User: A loop tyrosine, with a glutamate beside it and lysines nearby, marks this site on the bifunctional adenosylcobinamide kinase/adenosylcobinamide-phosphate guanylyltransferase of Evansella clarkii.

Target: MQLVTGGACSGKRKLVKHEYGRCSWITAYEGKELKDWRQKWKEGTVLVLEGWEKWIACELEKNADDFAVRQLFTRVIKDICEEEKSRDSTAVIIMNEMGRGIVPVSPSERRLRDLAGWILQDTAEKAEKVTYVWSGLAKQIK

Starting 66-residue minibinder: QSYEELASLYGEFLKQNPGREDEIRDIIESLSEAQLLIFVRKQFGNQMSEKQIIDFARYLYEYANQ

Structure prediction before any mutation:
Amino acid sequence: MQLVTGGACSGKRKLVKHEYGRCSWITAYEGKELKDWRQKWKEGTVLVLEGWEKWIACELEKNADDFAVRQLFTRVIKDICEEEKSRDSTAVIIMNEMGRGIVPVSPSERRLRDLAGWILQDTAEKAEKVTYVWSGLAKQIK
Amino acid sequence: QSYEELASLYGEFLKQNPGREDEIRDIIESLSEAQLLIFVRKQFGNQMSEKQIIDFARYLYEYANQ
Repeated sequence: MQLVTGGACSGKRKLVKHEYGRCSWITAYEGKELKDWRQKWKEGTVLVLEGWEKWIACELEKNADDFAVRQLFTRVIKDICEEEKSRDSTAVIIMNEMGRGIVPVSPSERRLRDLAGWILQDTAEKAEKVTYVWSGLAKQIK
Repeated sequence: QSYEELASLYGEFLKQNPGREDEIRDIIESLSEAQLLIFVRKQFGNQMSEKQIIDFARYLYEYANQ
């Protein structure tokens, strides 16, 4: 699978829109849920999934067990990689880097930052290609 | 107030304009925050307070342009 990461408002969305043709685009920023990603992946299209920090935050509000939440997302990412292979298609994960800047004061914001950071590392390990986006510029780092 | 309410509002706005979703996304992504404020006020000014309009315009600017 392909990972596109970087800070908020770095230009990740524009990069993916310009690099890929027909996409099945699933974004938390429009209120779409992750759970139906297989059904929403149209034949012959690239799957794009963005807004993971919002899906993670939602699960953290429901579940006090950080390890269970991490496992849930790691399993979804694994399943996406398997489906990509089965379809002989392309999946693109757009994931915000949250570990840069001022450490959050709120315990819940720190909890989200830490867990999102761990999930980003797990995702980067499984990715075939990692692109880092910074100020509208992009660099392949894997 | 919440991210979830603003995300749902954006998703609902797109759904109310079938066949034009990509056109609307492209317009929103091309606008400055000030231009988005004018856009949101025109679309929702009779349904929202001025604070809600400002909050939604800021939301669209930040998240639609990730």

Model: All structures and outcomes here are computed, not measured. Mutations are always in the binder, and the contact partners named are the target's.

User: Tyr59 hydrogen-bonds to target Tyr29's backbone, Asn65 grazes Cys9, and terminal Gln66 bonds to Gly11, Lys12 and Asn96. Which way do Tyr59 to Glu, Asn65 to Pro and Gln66 to Glu push binding?

Model: Sharply downward, in the prediction, with no reliable pose. Proline may distort the end of helix 4. The start remains the working design.

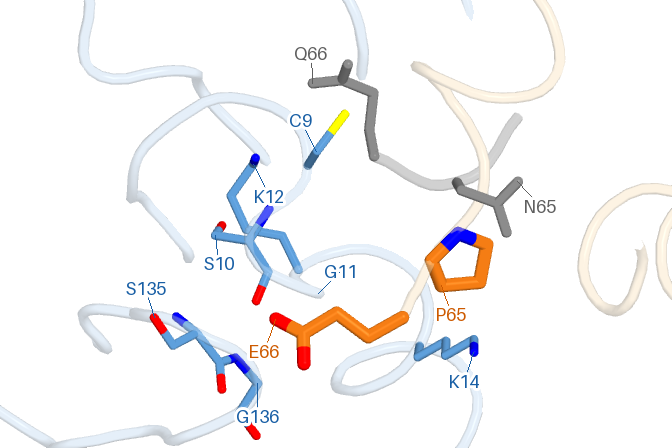
Gln66 to Glu and Asn65 to Pro overlaid on the earlier pose, with old side chains gray, new ones orange, and target residues, including Cys9 and Lys12, blue. Each close-up shows one of several predicted models, with close polar atoms joined by dashes; the text counts only contacts that most of the models share.

User: Ala7 grazes the target's Tyr29 loop, Glu29 salt-bridges Arg13 and Lys17, and Asn65 brushes Cys9. Ala7 to Ile, Glu29 to Ala and Asn65 to Lys would impair recognition. True?

Model: True, predicted recognition suffers. Ile7 meets target Lys54 and Lys65 meets Cys9, but that probably cannot repay the lost salt bridges.

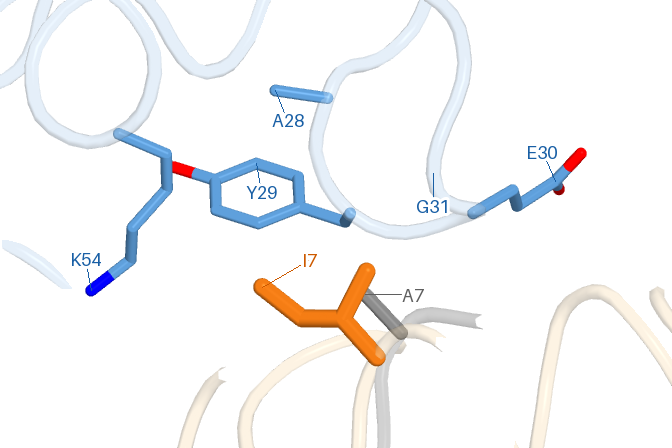
Ala7 to Ile beside target Tyr29 and Lys54.

User: Gly11 skims target Glu30, while Ser30 has no steady partner. Does Gly11 to Lys with Ser30 to Ala enhance affinity?

Model: No, predicted affinity is diminished. Lys11 only brushes target Glu30 and Gly31, and the contacts don't explain the decline.

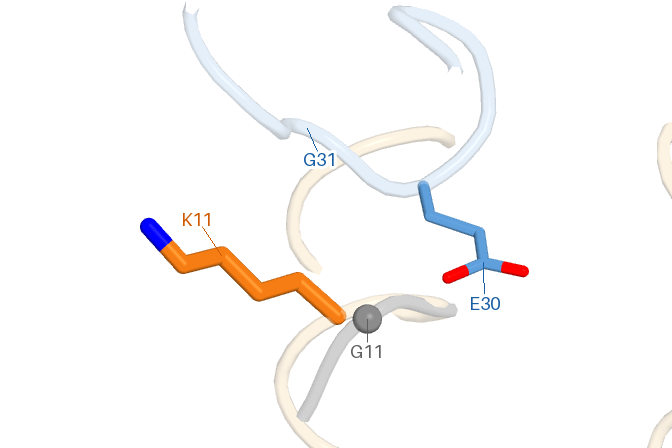
Gly11 to Lys near target Glu30 and Gly31.

User: In helix 1, Tyr3 bonds to the backbone of target Ala28 and Tyr29, Ala7 grazes that loop, and Leu14 rests on Glu30. Would Tyr3 to His, Ala7 to Tyr and Leu14 to Met improve our hit?

Model: No, a large predicted setback, without a dependable pose. Tyrosine at position 7 may crowd the loop.

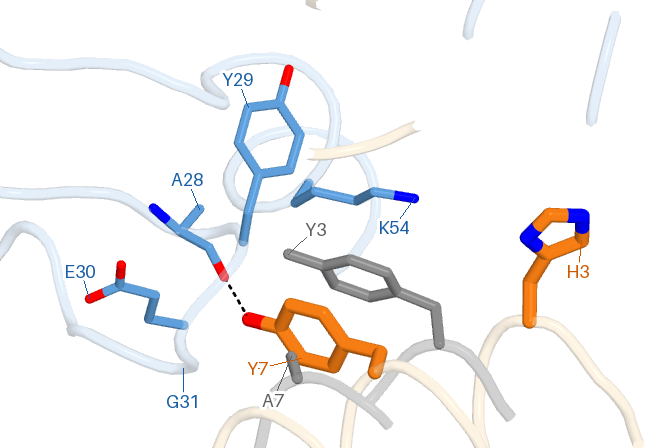
Ala7 to Tyr and Tyr3 to His near target Ala28, Tyr29 and Lys54.

User: Leu9 has no steady partner, and Tyr10 lies against target Glu30. Where do Leu9 to Ile and Tyr10 to Phe push binding?

Model: Strongly upward, as modelled, making this the working design. Phe10 stays against target Glu30, and Ile9 remains uninvolved. Binder Glu29, Tyr59 and Glu62 gain packing against Lys17, Tyr29 and Cys9, respectively. The helices may settle better, though neither mutation can be credited alone.

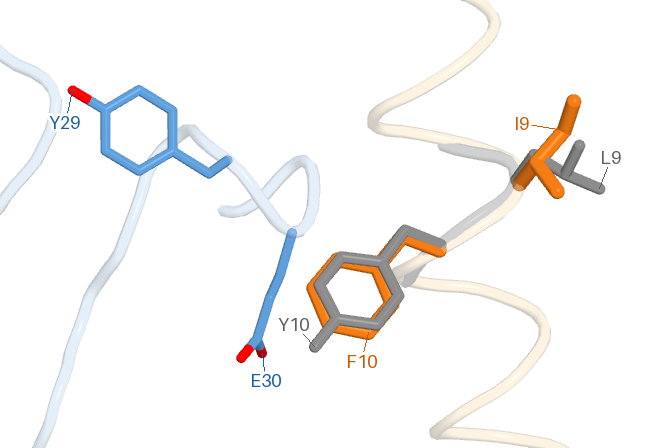
Tyr10 to Phe and Leu9 to Ile near target Tyr29 and Glu30.

User: Arg25, in helix 2, salt-bridges target Glu30, while Pro18 and Ser30 lack steady partners. Pro18 to Glu, Arg25 to Ala and Ser30 to Gly would impair recognition. True?

Model: True, and severely, by prediction. No trustworthy pose emerges. Alanine cannot keep the bridge, and glycine may loosen the helix.

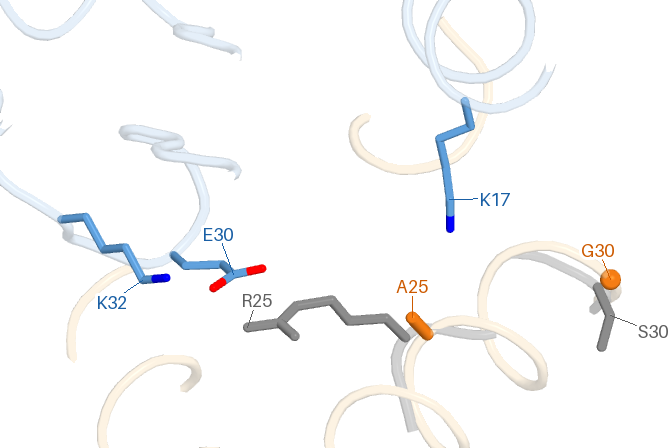
Arg25 to Ala and Ser30 to Gly on the earlier pose, near target Lys17 and Glu30.

User: Leu14 touches target Glu30, and Gln66 bonds to Gly11, Lys12, Tyr29 and Asn96. Does Leu14 to Glu with Gln66 to Val enhance affinity?

Model: No, computed affinity is greatly diminished, and placement is uncertain. Glu14 may repel target Glu30, and valine's side chain cannot hydrogen-bond.

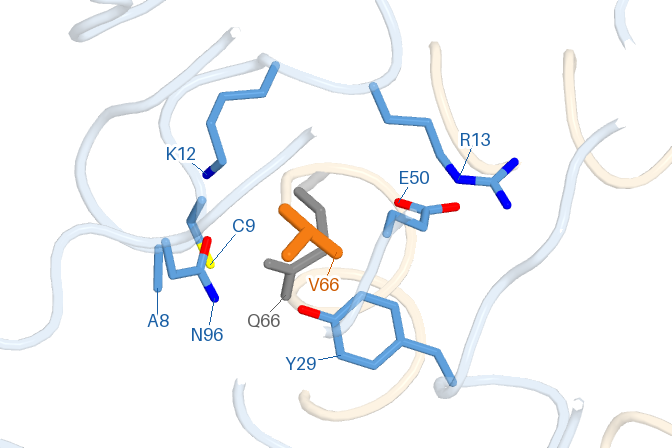
Gln66 to Val among target Lys12, Tyr29 and Asn96.

User: Arg25 pairs with target Glu30, Asp26 with Lys17, and Gln66 bonds to Asn96. Would Arg25 to Thr, Asp26 to Ser and Gln66 to Glu improve on the working design?

Model: No, a major setback is expected, with no convincing pose. Removing both salt bridges plausibly unmoors helix 2.

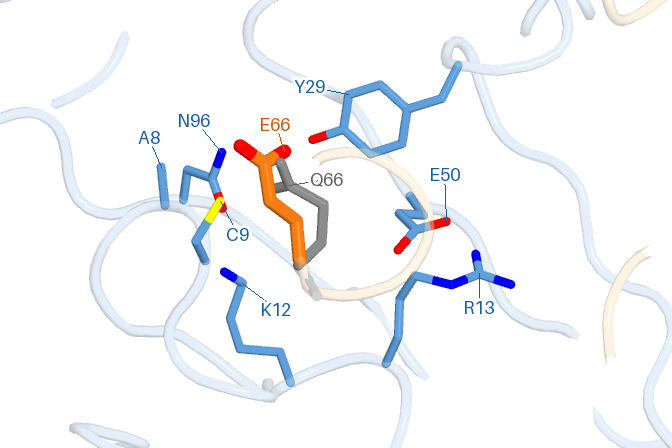
Gln66 to Glu on the earlier pose, near target Lys12, Glu50 and Asn96.

User: Ala7 and Gly11 skim target Glu30, while Gln66 holds Gly11, Lys12, Tyr29 and Asn96. In which direction do Ala7 to Ser, Gly11 to Lys and Gln66 to Asn push binding?

Model: Upward, by prediction, so this mutant becomes the working design. Ser7 and Lys11 make only glancing contact. Asn66 pairs its backbone with target Lys12 and Arg13, and hydrogen-bonds to Lys12, Glu50 and Asn96. The shorter amide may fit this polar pocket better, though its effect isn't isolated.

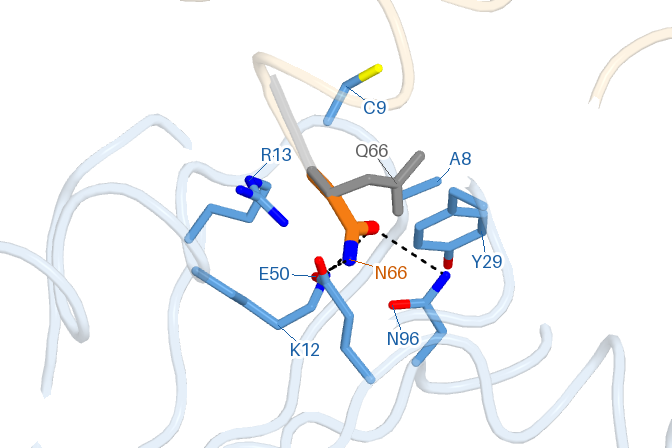
Gln66 to Asn among target Lys12, Arg13, Glu50 and Asn96.

User: Leu14 touches target Glu30, Glu29 bridges Arg13 and Lys17, and Tyr63 now bonds to Arg13 and Glu30. Leu14 to Glu, Glu29 to Arg and Tyr63 to Phe would impair recognition. True?

Model: True, modelled recognition falls steeply, leaving the pose unresolved. Glu14 and Arg29 probably face like charges, and Phe63 lacks the bonding hydroxyl.

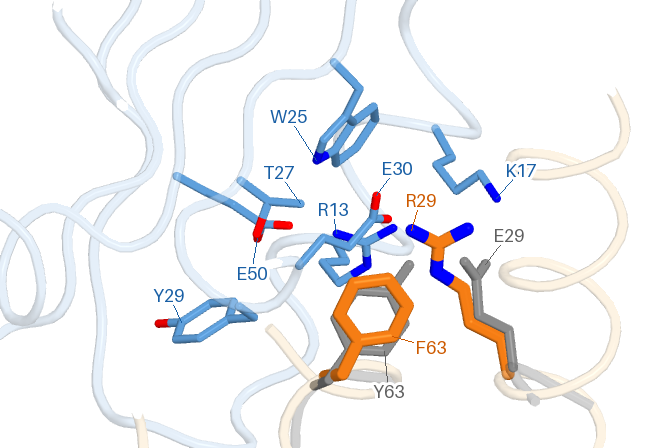
Tyr63 to Phe and Glu29 to Arg on the earlier pose, near target Arg13, Lys17 and Glu30.

User: Tyr3 lies against target Ala28 and Lys54, Ser7 grazes the Tyr29 loop, and Asn65 now contacts Cys9, Ser10 and Gly11. Do Tyr3 to Trp, Ser7 to Ile and Asn65 to Trp enhance affinity?

Model: No, expected affinity is much diminished, with no credible pose. The larger side chains may not fit against these loops.

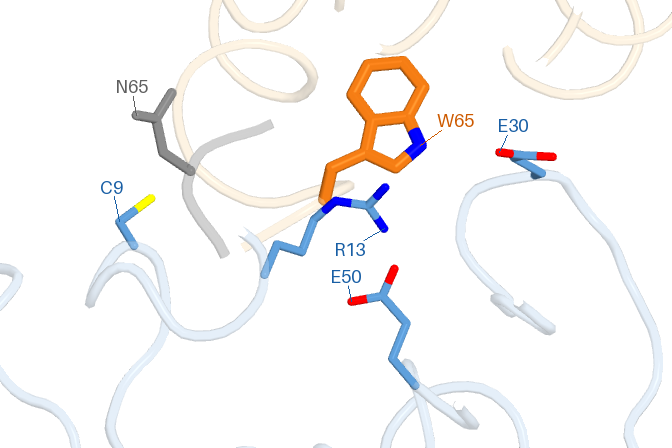
Asn65 to Trp on the earlier pose, near target Cys9 and Arg13.

User: Glu29 bridges target Arg13 and Lys17, Glu62 touches Cys9, and Asn66 bonds to Glu50. Would Glu29 to Asp, Glu62 to Tyr and Asn66 to Gln improve our hit?

Model: No, a large computed setback, with placement unclear. Aspartate and glutamine preserve the chemistry but alter reach, which may matter, as may tyrosine's bulk.

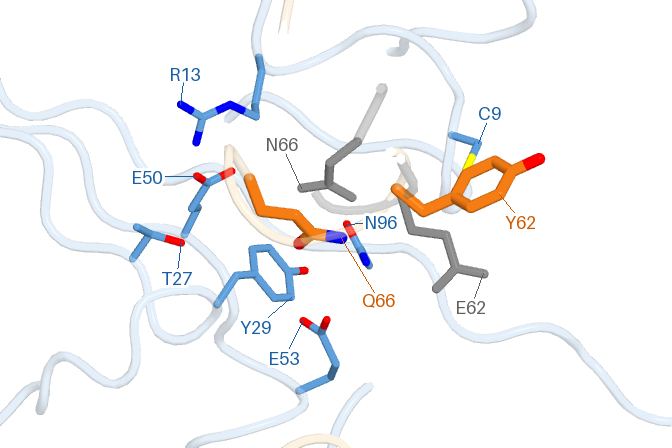
Asn66 to Gln and Glu62 to Tyr on the earlier pose, near target Cys9, Glu50 and Asn96.

User: Tyr3 rests on target Ala28 and Lys54, Phe10 on Glu30, and Glu62 on Cys9. Which way do Tyr3 to Val, Phe10 to Ala and Glu62 to Ala move binding?

Model: Far downward, in a prediction that yields no firm pose. Trimming all three probably removes supporting surface.

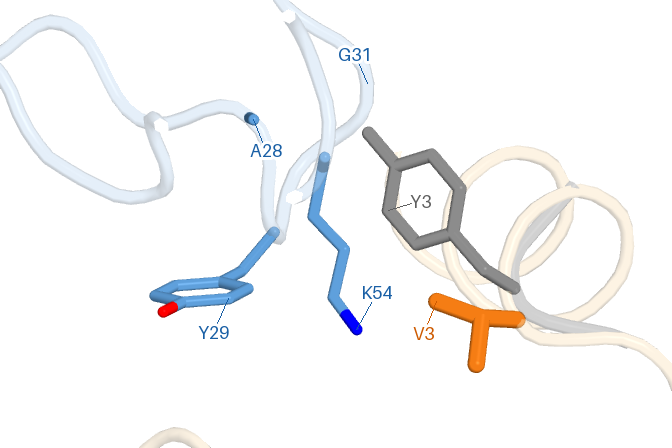
Tyr3 to Val near target Ala28 and Lys54.

User: Tyr3 bonds to target Ala28's backbone, while Leu14 and Arg25 engage Glu30. Tyr3 to Phe, Leu14 to Ile and Arg25 to Tyr would impair recognition. True?

Model: True, predicted recognition is badly impaired, and the pose is doubtful. Losing both a hydroxyl and a positive charge could explain it.

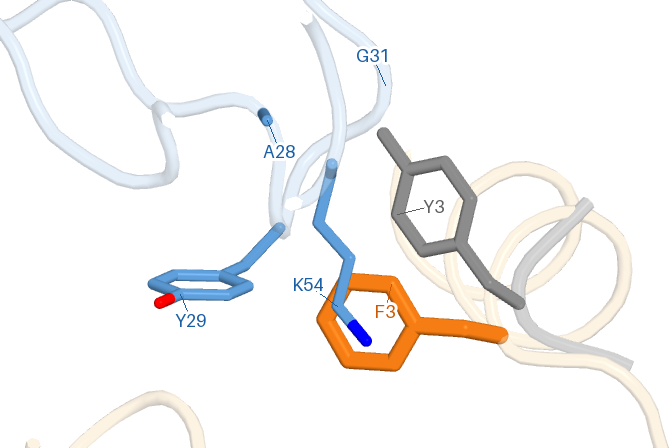
Tyr3 to Phe on the earlier pose, near target Ala28 and Lys54.

User: Glu29 pairs with target Arg13 and Lys17, Tyr59 bonds to Tyr29's backbone, and Asn65 touches Cys9. Do Glu29 to Gln, Tyr59 to Phe and Asn65 to Ile enhance affinity?

Model: No, modelled affinity drops sharply, without a settled pose. Gln29 and Phe59 roughly preserve shape, hinting that charge or hydroxyl matters, though Ile65 may contribute.

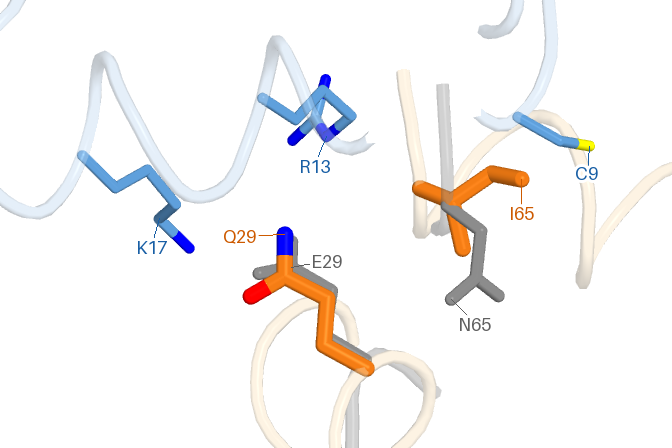
Asn65 to Ile and Glu29 to Gln on the earlier pose, near target Cys9, Arg13 and Lys17.

User: Tyr3 bonds to target Ala28, Phe10 rests on Glu30, and Asn66 reaches Glu50. Would Tyr3 to Asp, Phe10 to Leu and Asn66 to Gln be an improvement?

Model: No, a large predicted setback. Asp3 gains a salt bridge to target Lys54 but loses Ala28, Leu10 still touches Glu30, and Gln66 resumes its earlier bonds, without Glu50. The new bridge apparently cannot offset losing the rings and asparagine's network.

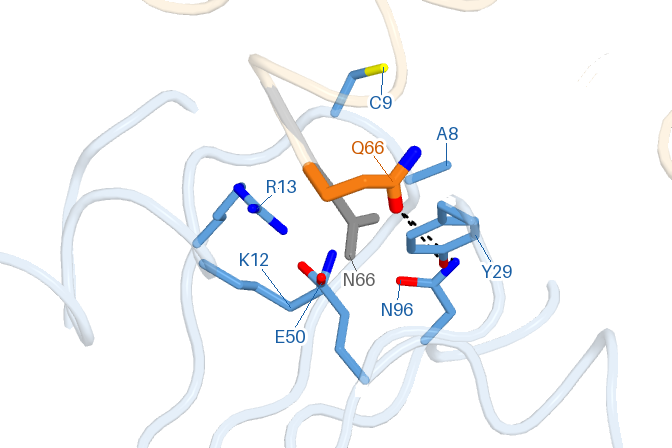
Asn66 to Gln among target Lys12, Tyr29, Glu50 and Asn96.

User: Glu29 bridges target Arg13 and Lys17, Tyr59 holds Tyr29, and Asn66 bonds to Glu50. Where do Glu29 to Lys, Tyr59 to Val and Asn66 to Gln push binding?

Model: Steeply downward, as computed, with no reliable placement. Lysine probably repels the basic patch, and valine lacks tyrosine's reach and hydroxyl.

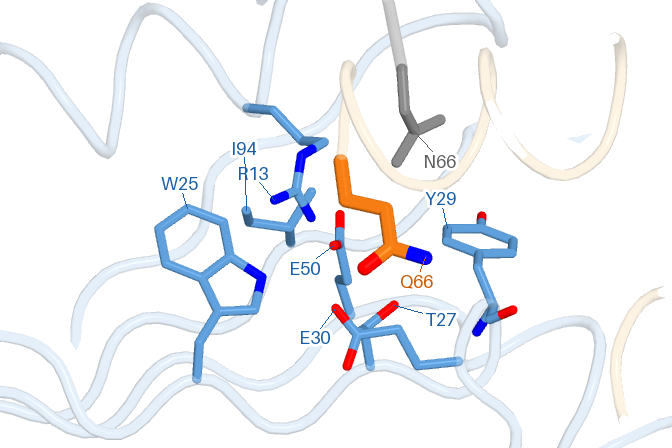
Asn66 to Gln on the earlier pose, near target Arg13, Tyr29 and Glu50.

User: Which design comes out best?

Model: The one carrying Ala7 to Ser, Leu9 to Ile, Tyr10 to Phe, Gly11 to Lys and Gln66 to Asn. It is predicted to bind far better than the start, with a confidently modelled interface.

Final design: QSYEELSSIFKEFLKQNPGREDEIRDIIESLSEAQLLIFVRKQFGNQMSEKQIIDFARYLYEYANN

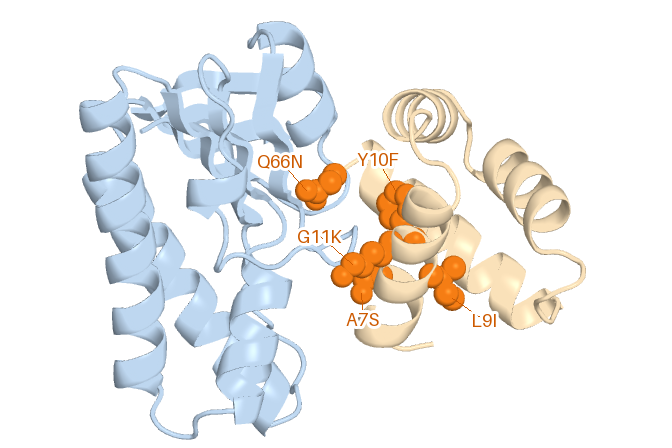
The final complex, target pale blue and binder pale orange, with changed side chains as orange spheres.

User: What does this target want from a binder?

Model: The predictions favor tyrosines at binder positions 3, 59 and 63, combining ring packing with hydrogen bonds around the target's Tyr29 loop. They favor binder Phe10, Leu14 and Arg25 around target Glu30, and acidic Asp26 and Glu29 facing the target's Arg13 and Lys17 patch. At the binder's tail, they favor Glu62 and Asn65 against target Cys9, and a short amide at 66 reaching Lys12, Glu50 and Asn96.

Because the mutations come in groups, each preference is an inference. Together, the predictions argue against removing salt bridges, placing like charges opposite target Glu30 or the basic patch, stripping those three tyrosines' hydroxyls, and adding bulk at binder positions 7 and 65.